The target is VscW, a protein from the Vibrio harveyi group; the sequence used may represent a single domain. The binder is a nanobody (VHH).

Target sequence: MSVNGVDGFDTQSQASVYGWVSVDGYFPPSITSLEVEICKIIDNQCFKSASQSYQGVQLPVQYSFLIAPIQAGEGKMKIIGKLYSNGELVAEKEKNYLFLEGNKQENLILVPKINR

Starting nanobody: EVQVVESGGGLVQPGGSLRLSCAASGFTVDDDAYFIAWYRQAPGNQHERVAIINSRGETRYPDSVKGRFTISRDNAKNTGYLQMNSLKSEDTAVYYCARFYFNPEVDEIYEYWGQGTQVTVSS

Modelled complex:
């Protein structure tokens, strides 16, 4: 192994992915819930690896995942934040994450959905 | 450069009141782009958020201080305030002001913290 920078990270180690979640300028009502999910990408499809749920959330809040190598698949992942009000999705955000990056802060500024 | 400085802490008897101030300097951009929050930390404990106010003036409090603490902001002075009434011994902590600035164009959240101000409630 001659490439120390890339091969110097521990591919057998877990990675901590964490950050702040907010919706700019918005306090959701107390009956809202936040779902933060991280999924592995296999053949351009998202398979859930872990999720956390927050009830009655007061944004901004912090989230964190501890991801084992087996949960990362081929190493391509997405972090998905979804904010629900009265059971309806009202804001969301997706970010790409590469497991080879290791521990990483990934903040999510959720984008409000338009009324349907 | 943004700097955040808290003031107004001190020693007070149970039932007393204090008003904390959170002054910022080096910040000259849109007021609508940031929140002000107050956190407190007693030795050996995690931070607890005791108040937050958004750019539109909406506020939130945990049950532990609701009805006793009031956060406010004066945009002309670039200053936030925490009015603390009916203080109890369990309110003894270092109080920190935090400011959160959001930049959705680059998907960034910037946080700036003061160094803290001590509040001691003892008889």
């Amino acid at each position: 192994m001659s490439v120390n920078g890339v091969d110097g990270f521990d591919t057998q180690s877990q990675a901590s992915v964490y950050g702040w979640v907010s919706v700019d300028g918005y306090f959701p009502p107390s009956i809202t819930s936040l779902e933060v999910e991280i999924c592995k990408i296999i053949d351009n499809q998202c398979f859930k690896s872990a999720s956390q749920s927050y009830q009655g959330v007061q944004l901004p809040v912090q989230y964190s995942f501890l991801i084992a190598p087996i949960q990362a698949g081929e190493g391509k992942m997405k972090i998905i934040g979804k904010l629900y009000s009265n059971g309806e999705l009202v804001a969301e955000k997706e970010k790409n994450y590469l497991f080879l990056e290791g521990n990483k802060q990934e903040n999510l500024i959720l984008v409000p959905k338009i009324n349907r | 450069e943004v700097q955040v400085v808290e003031s107004g802490g001190g020693l007070v008897q149970p039932g007393g009141s204090l008003r904390l101030s959170c002054a910022a300097s080096g910040f000259t951009v849109d007021d609508d782009a940031y929140f002000i929050a107050w956190y407190r930390q007693a030795p050996g404990n995690q931070h607890e958020r005791v108040a937050i106010i958004n750019s539109r003036g909406e506020t939130r409090y945990p049950d532990s201080v609701k009805g006793r603490f009031t956060i406010s902001r004066d945009n002309a002075k670039n200053t936030g305030y925490l009015q603390m009434n009916s203080l109890k011994s369990e309110d003894t902590a270092v109080y920190y002001c935090a400011r959160f600035y959001f930049n959705p164009e680059v998907d960034e959240i910037y946080e700036y913290w003061g160094q803290g101000t001590q509040v001691t409630v003892s008889s």

The site on VscW combines strand residues, including Trp20, Ser22, Lys93 and Lys95, with the loop segments Val23 to Pro28, Gln58 to Pro60 and Asn107 to Ile109. Numbering is sequential along each chain and follows no antibody scheme. All structures and binding effects described here are computed, not measured.

Each candidate is made from the running best, initially the starting nanobody. Substitutions always refer to the binder.

## Candidate 1

Glu58Val/Asp107Trp replaces two acidic residues: Glu58 in CDR2 rests against target Phe27, and Asp107 in CDR3 forms salt bridges with target Lys93 and Lys95. The pair is expected to weaken the complex. The variant cannot be placed reliably on VscW, so its contacts are unknown, but losing the charge opposite the lysines is a plausible cost.

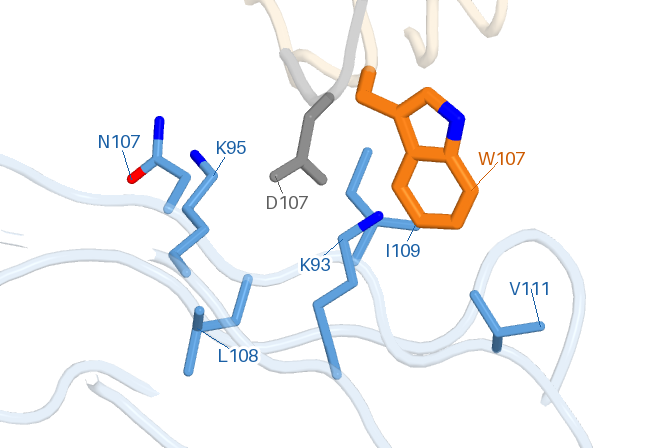
Asp107Trp overlaid on the earlier pose near target Lys93 and Lys95, with the old side chain gray, the new one orange and target residues blue. Only one of the repeated predictions is pictured each time, with dashes for its possible hydrogen bonds; the text goes by what most predictions agree on, which may be fewer bonds.

## Candidate 2

In Arg56Asn/Arg60Asp/Phe102Tyr, the original Arg56 grazes target Gly25, and Phe102 contacts target Ser22. Arg60 lies against target Phe27 and Gln58 and hydrogen-bonds to the Pro28 backbone. Binding is predicted to worsen. No dependable pose emerges, and the charge reversal at position 60 cannot be separated from the other changes.

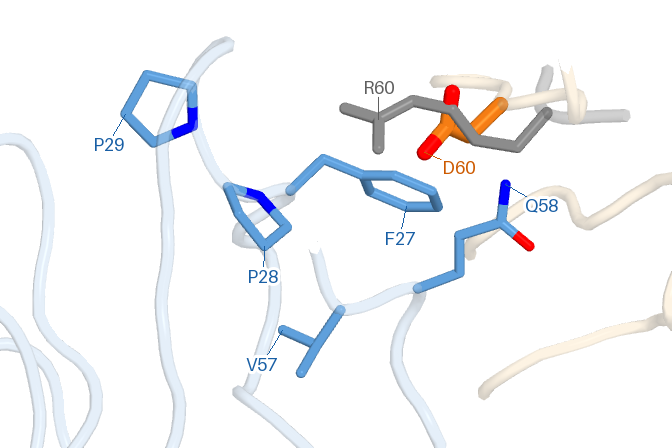
Arg60Asp beside target Phe27, Pro28 and Gln58.

## Candidate 3

Asp107Gly removes the side chain that pairs with target Lys93 and Lys95. Against the running best, predicted binding is weaker. The pose is uncertain, but this isolated change suggests that the carboxylate matters; glycine may also loosen CDR3.

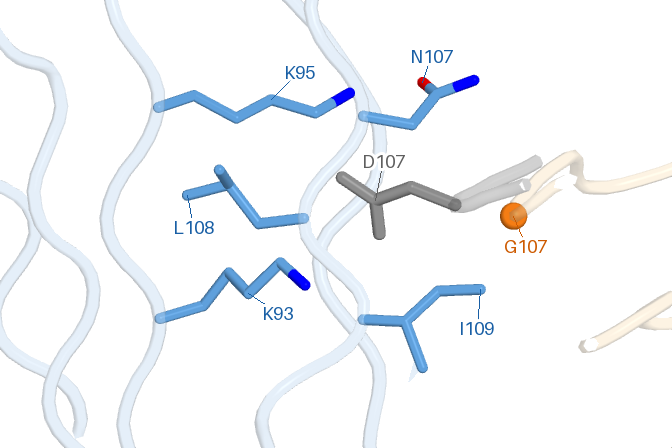
Asp107Gly overlaid on the earlier pose, near target Lys93 and Lys95.

## Candidate 4

Asn54Phe/Arg60Leu/Asp107Asn alters Asn54 and Arg60, both touching target Phe27, and neutralizes the aspartate facing the target lysines. With these substitutions, modelled binding weakens. Contacts cannot be assigned with confidence. Asparagine keeps the shape of aspartate but cannot form salt bridges, which may account for part of the loss.

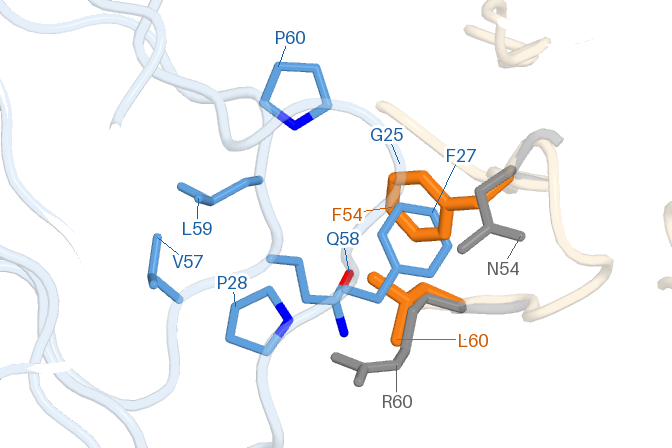
Arg60Leu and Asn54Phe overlaid on the earlier pose, near target Phe27, Pro28 and Gln58.

## Candidate 5

Phe35Val/Ser55Gln changes Phe35 in CDR1, which sits against target Gly25, Phe27 and Pro60, and Ser55, which has no persistent contact. The variant is predicted to show weaker binding than the running best. Its placement is unresolved, although valine is probably too short to fill the space left by the ring.

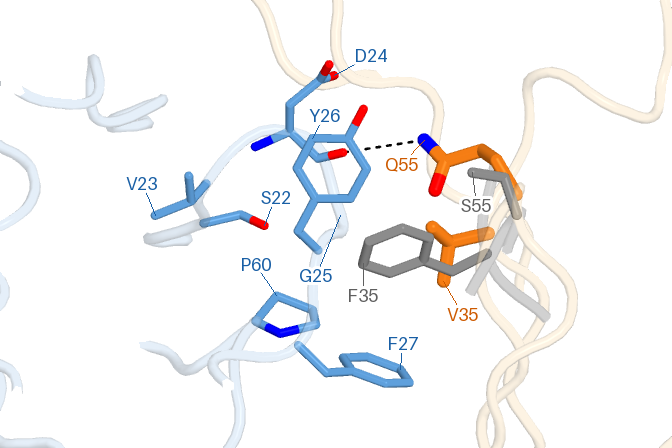
Phe35Val and Ser55Gln with target Gly25, Phe27 and Pro60.

## Candidate 6

Asn54Arg/Phe100Met/Asp107Lys affects Asn54 beside target Phe27, Phe100 against target Trp20 and Pro60, and the salt-bridging Asp107. The combination is expected to weaken the complex, and it yields no reliable pose. A lysine facing target Lys93 and Lys95 could be repelled, though the other substitutions may contribute.

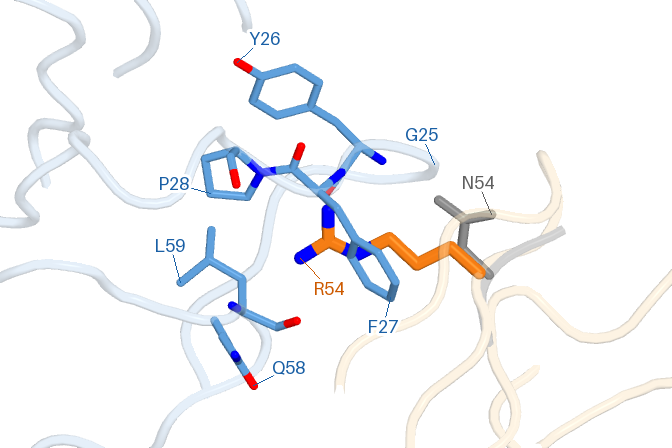
Asn54Arg overlaid on the earlier pose, near target Gly25, Tyr26 and Phe27.

## Candidate 7

Arg60Gln changes only the arginine that meets target Phe27, Pro28 and Gln58. Computed binding worsens. Without a trustworthy pose the reason is tentative: glutamine is shorter and lacks the broad guanidinium group that can lie against an aromatic ring.

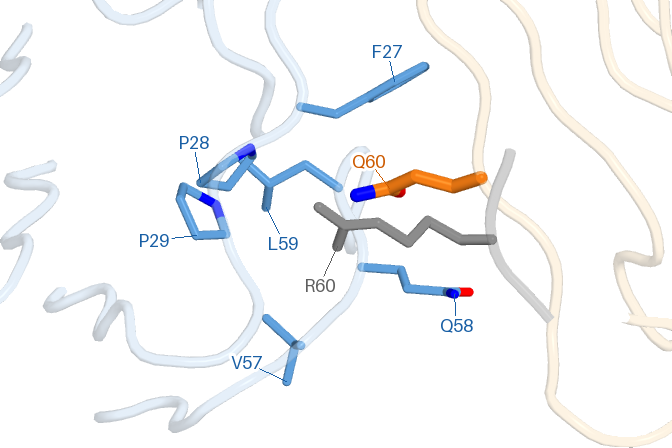
Arg60Gln with target Phe27, Pro28 and Gln58.

## Candidate 8

Arg60Leu/Asp107Gly removes both the arginine beside target Phe27 and the aspartate paired with the target lysines. Relative to the running best, predicted binding is weaker. The geometry is undetermined, but the result agrees with the single substitutions at these positions. The starting nanobody remains the running best.

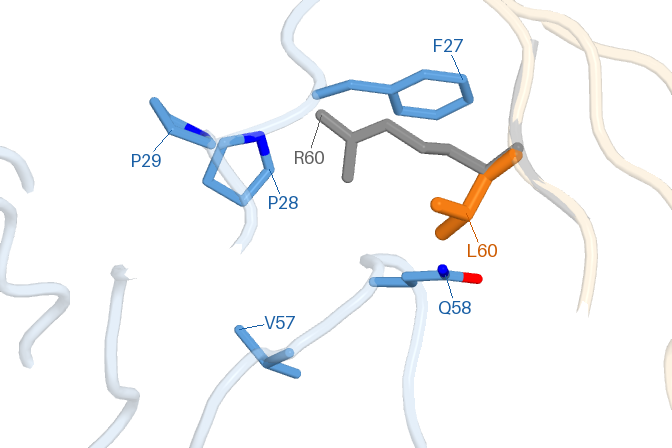
Arg60Leu overlaid on the earlier pose, near target Phe27, Pro28 and Gln58.

## Candidate 9

Pro104Arg replaces a CDR3 proline that only brushes target Asp24 and Ile109. With this substitution, predicted binding improves greatly, and the variant becomes the running best.

Arg104 lies against target Asp24 and forms a salt bridge with it. The gain probably comes from giving this acid a positive partner, although removing proline may also let the loop adjust. Binder Arg60 loses its hydrogen bond to the target Pro28 backbone, which suggests that this bond is dispensable.

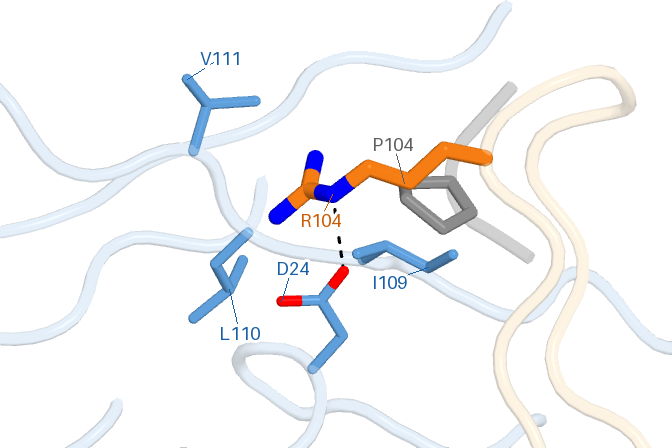
Pro104Arg with target Asp24 and Ile109.

## Candidate 10

In Val29Phe/Asn103Asp/Glu111Asp, the original Val29 has no stable contact, Asn103 skims target Ile109, and Glu111 hydrogen-bonds to target Trp20 and Gln105 while resting against the tryptophan. The set is expected to strengthen the complex, and all three substitutions are carried forward.

Phe29 and Asp103 add no contacts, and Asp111 keeps the interactions with target Trp20 but not Gln105. Binder Glu108 gains a hydrogen bond to target Asn107. A shift in CDR3 could explain the gain, but no single substitution can be credited.

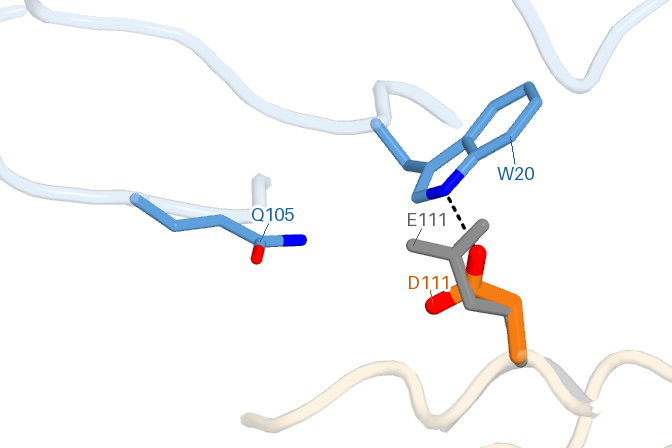
Glu111Asp with target Trp20 and Gln105.

## Candidate 11

Arg60Lys/Asp111Pro changes the arginine touching target Phe27 and Gln58 and the aspartate hydrogen-bonded to target Trp20. Binding is predicted to worsen.

Lys60 keeps target Phe27 but loses Gln58, and Pro111 touches target Trp20 without the hydrogen bond. Either loss could outweigh a new contact between binder Phe35 and target Asp24.

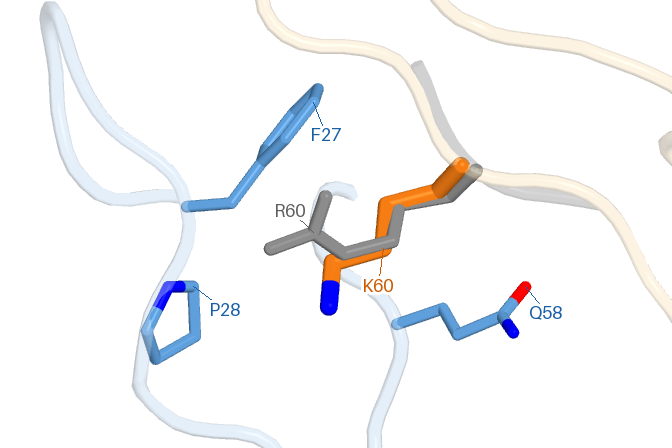
Arg60Lys with target Phe27, Pro28 and Gln58.

## Candidate 12

Phe35Tyr/Asn54Phe/Glu58Asp changes residues that all contact target Phe27, with Phe35 also reaching target Gly25 and Pro60. The variant is predicted to bind more weakly than the running best.

Tyr35 retains target Gly25 and Pro60 and hydrogen-bonds to the Val23 backbone. Phe54 only grazes target Leu59, and Asp58 has no lasting contact. All three, along with binder Ile52, lose target Phe27, which probably costs more than the new hydrogen bond provides.

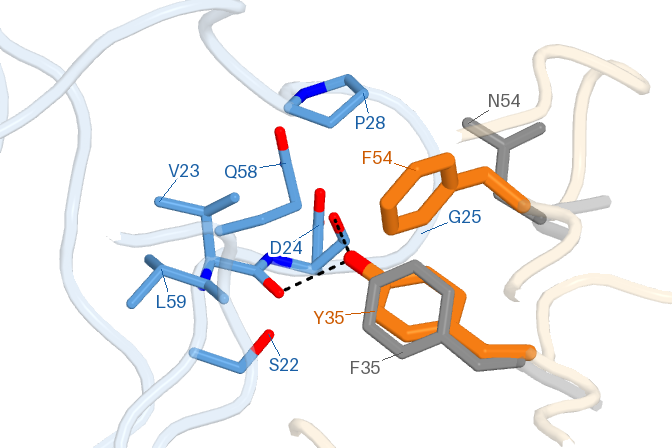
Phe35Tyr and Asn54Phe with target Val23, Gly25 and Leu59.

## Candidate 13

Tyr34Ile/Glu108Asp replaces Tyr34 in CDR1, which has no consistent contact, and Glu108, which hydrogen-bonds to target Asn107. Compared with the running best, predicted binding is stronger, and both substitutions are kept.

Ile34 still makes no regular contact, Asp108 preserves the hydrogen bond, and neighbouring binder Phe35 now reaches target Asp24. Ile34 may help seat that ring, or the shorter acid may be easier to hold in place; the contacts do not distinguish these explanations.

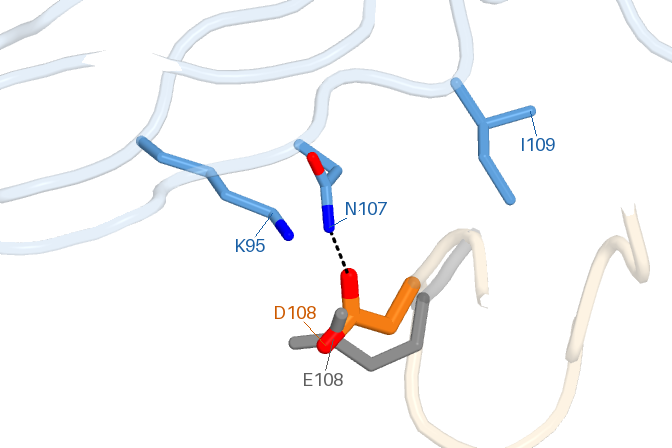
Glu108Asp with target Lys95, Asn107 and Ile109.

## Candidate 14

Phe102Trp enlarges a CDR3 ring lying against target Ser22, Asp24 and Ile109. With this substitution, modelled binding weakens sharply.

Trp102 keeps target Asp24 and Ile109 but loses Ser22. Binder Ile34 and Ser55 gain contacts with target Asp24, while binder Phe35 loses target Asp24 and Gly25, and binder Arg49 no longer packs against target Gln58. The larger indole appears to fit poorly and to disturb the surrounding interface.

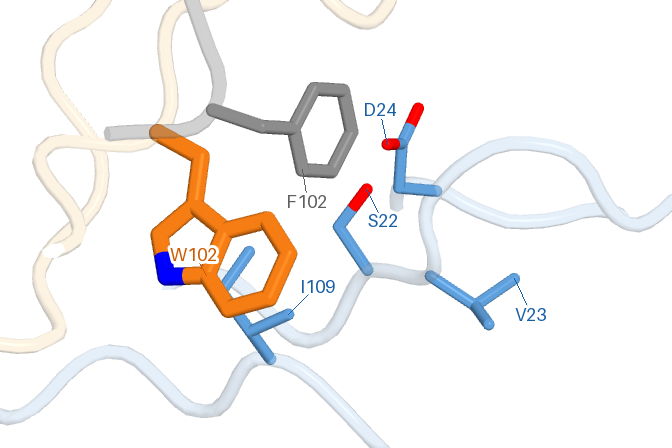
Phe102Trp with target Ser22, Asp24 and Ile109.

## Candidate 15

In Thr59Tyr/Ile109Ser, the original Thr59 has only glancing contact with target Phe27. Binder Ile109 nestles against target Trp20, Asn107 and Ile109, and its backbone hydrogen-bonds to that asparagine. The variant is expected to bind far more weakly than the running best.

Tyr59 remains peripheral. Ser109 touches target Trp20 and hydrogen-bonds to Asn107, but the rest of its packing is gone. Binder Ile34 and Asn54 gain contacts, while Phe35, Arg56 and Glu58 lose some. Reduced hydrophobic bulk at position 109 is the likelier cause, although it is not tested alone.

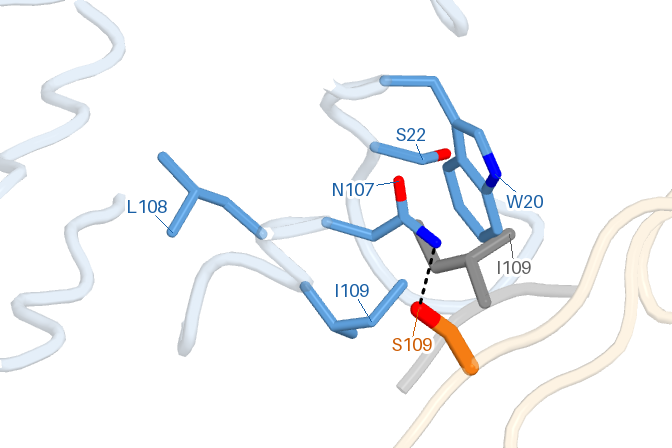
Ile109Ser with target Trp20, Asn107 and Ile109.

## Candidate 16

Ile52Val trims one carbon from a CDR2 side chain that spans target Phe27 and Pro60. The substitution is expected to weaken the complex severely. Val52 still touches target Phe27 but no longer reaches Pro60, suggesting that even this conservative change leaves a costly gap in the hydrophobic packing.

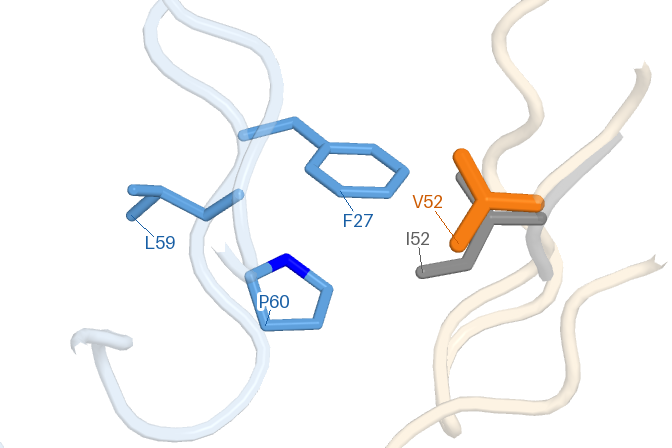
Ile52Val with target Phe27, Leu59 and Pro60.

## Candidate 17

Phe102Leu/Asp107Ser replaces the ring against target Ser22, Asp24 and Ile109, together with the aspartate that now forms a salt bridge with target Lys93 and a backbone hydrogen bond to Lys95. Predicted binding worsens greatly.

Leu102 loses target Ser22, Ser107 retains only the backbone bond, and binder Phe35 loses target Asp24. Both substitutions may contribute, since tryptophan at position 102 also loses the serine contact and glycine at position 107 also removes the charge.

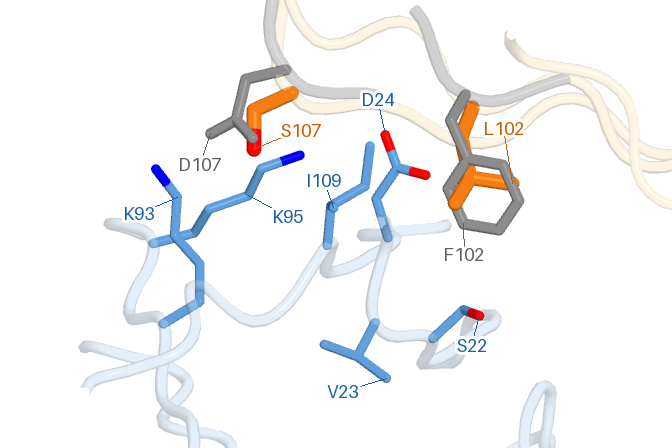
Phe102Leu and Asp107Ser with target Ser22, Asp24, Lys93 and Lys95.

## Candidate 18

Phe100Gln puts a polar amide in place of the ring that contacts target Trp20 and Pro60. Against the running best, computed binding is far weaker.

Gln100 keeps target Pro60 and hydrogen-bonds to Ser22 but loses Trp20. Binder Ile34, Phe35, Arg49 and Ser55 change contacts just as they do with Phe102Trp. The new polar interactions apparently cannot replace aromatic packing.

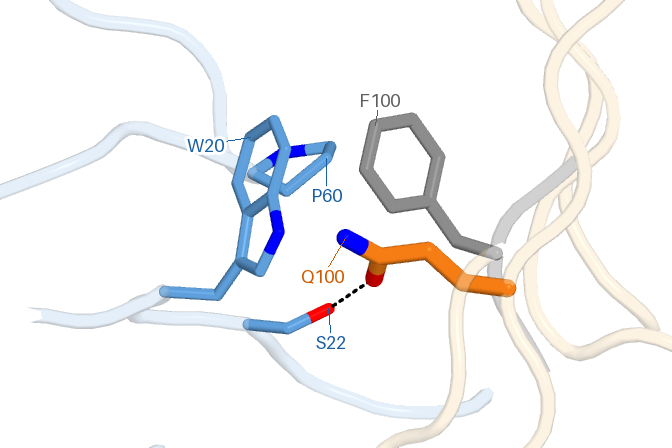
Phe100Gln with target Trp20, Ser22 and Pro60.

## Final design and preferences of the site

The best design overall is candidate 13, which carries Val29Phe/Tyr34Ile/Asn103Asp/Pro104Arg/Glu108Asp/Glu111Asp. It is predicted to bind far better than the starting nanobody, and its interface is modelled with confidence.

Final nanobody: EVQVVESGGGLVQPGGSLRLSCAASGFTFDDDAIFIAWYRQAPGNQHERVAIINSRGETRYPDSVKGRFTISRDNAKNTGYLQMNSLKSEDTAVYYCARFYFDREVDDIYDYWGQGTQVTVSS

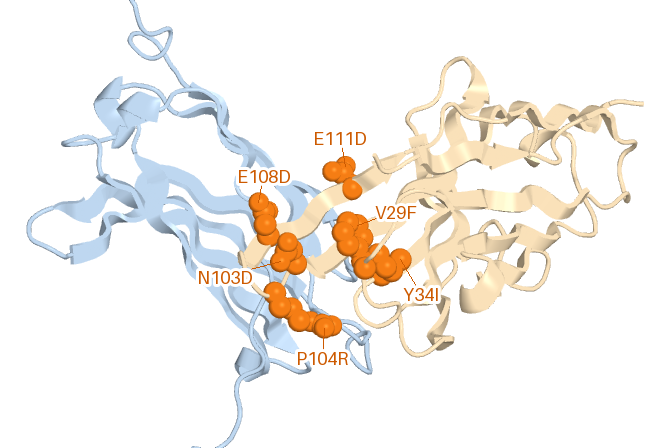
The final complex, with VscW pale blue, the nanobody pale orange and side chains that differ from the start as orange spheres.

The predictions favor a closely fitted hydrophobic centre. Binder Phe35 and Ile52 cover target Phe27 and Pro60, while binder Phe100 and Ile109 meet target Trp20, joined by framework Trp113. At binder position 102, phenylalanine is the only residue tried that is seen to span target Ser22, Asp24 and Ile109.

Around this centre, they favor complementary charges: binder Arg104 opposite target Asp24, the only gain traceable to one substitution, and binder Asp107 beside target Lys93 and Lys95. Arginine is preferred at binder position 60, against target Phe27 and Gln58. Binder Asp108 and Asp111 hydrogen-bond to target Asn107 and Trp20, respectively, although their individual benefits are unresolved. Framework Arg49 bonds to the target backbone at Gln58 and Pro60 and is never varied.

The predictions disfavor shrinking the central hydrophobic side chains or making them polar, enlarging position 102, removing the charge at position 107, and trading packing against target Trp20 or Phe27 for a new hydrogen bond.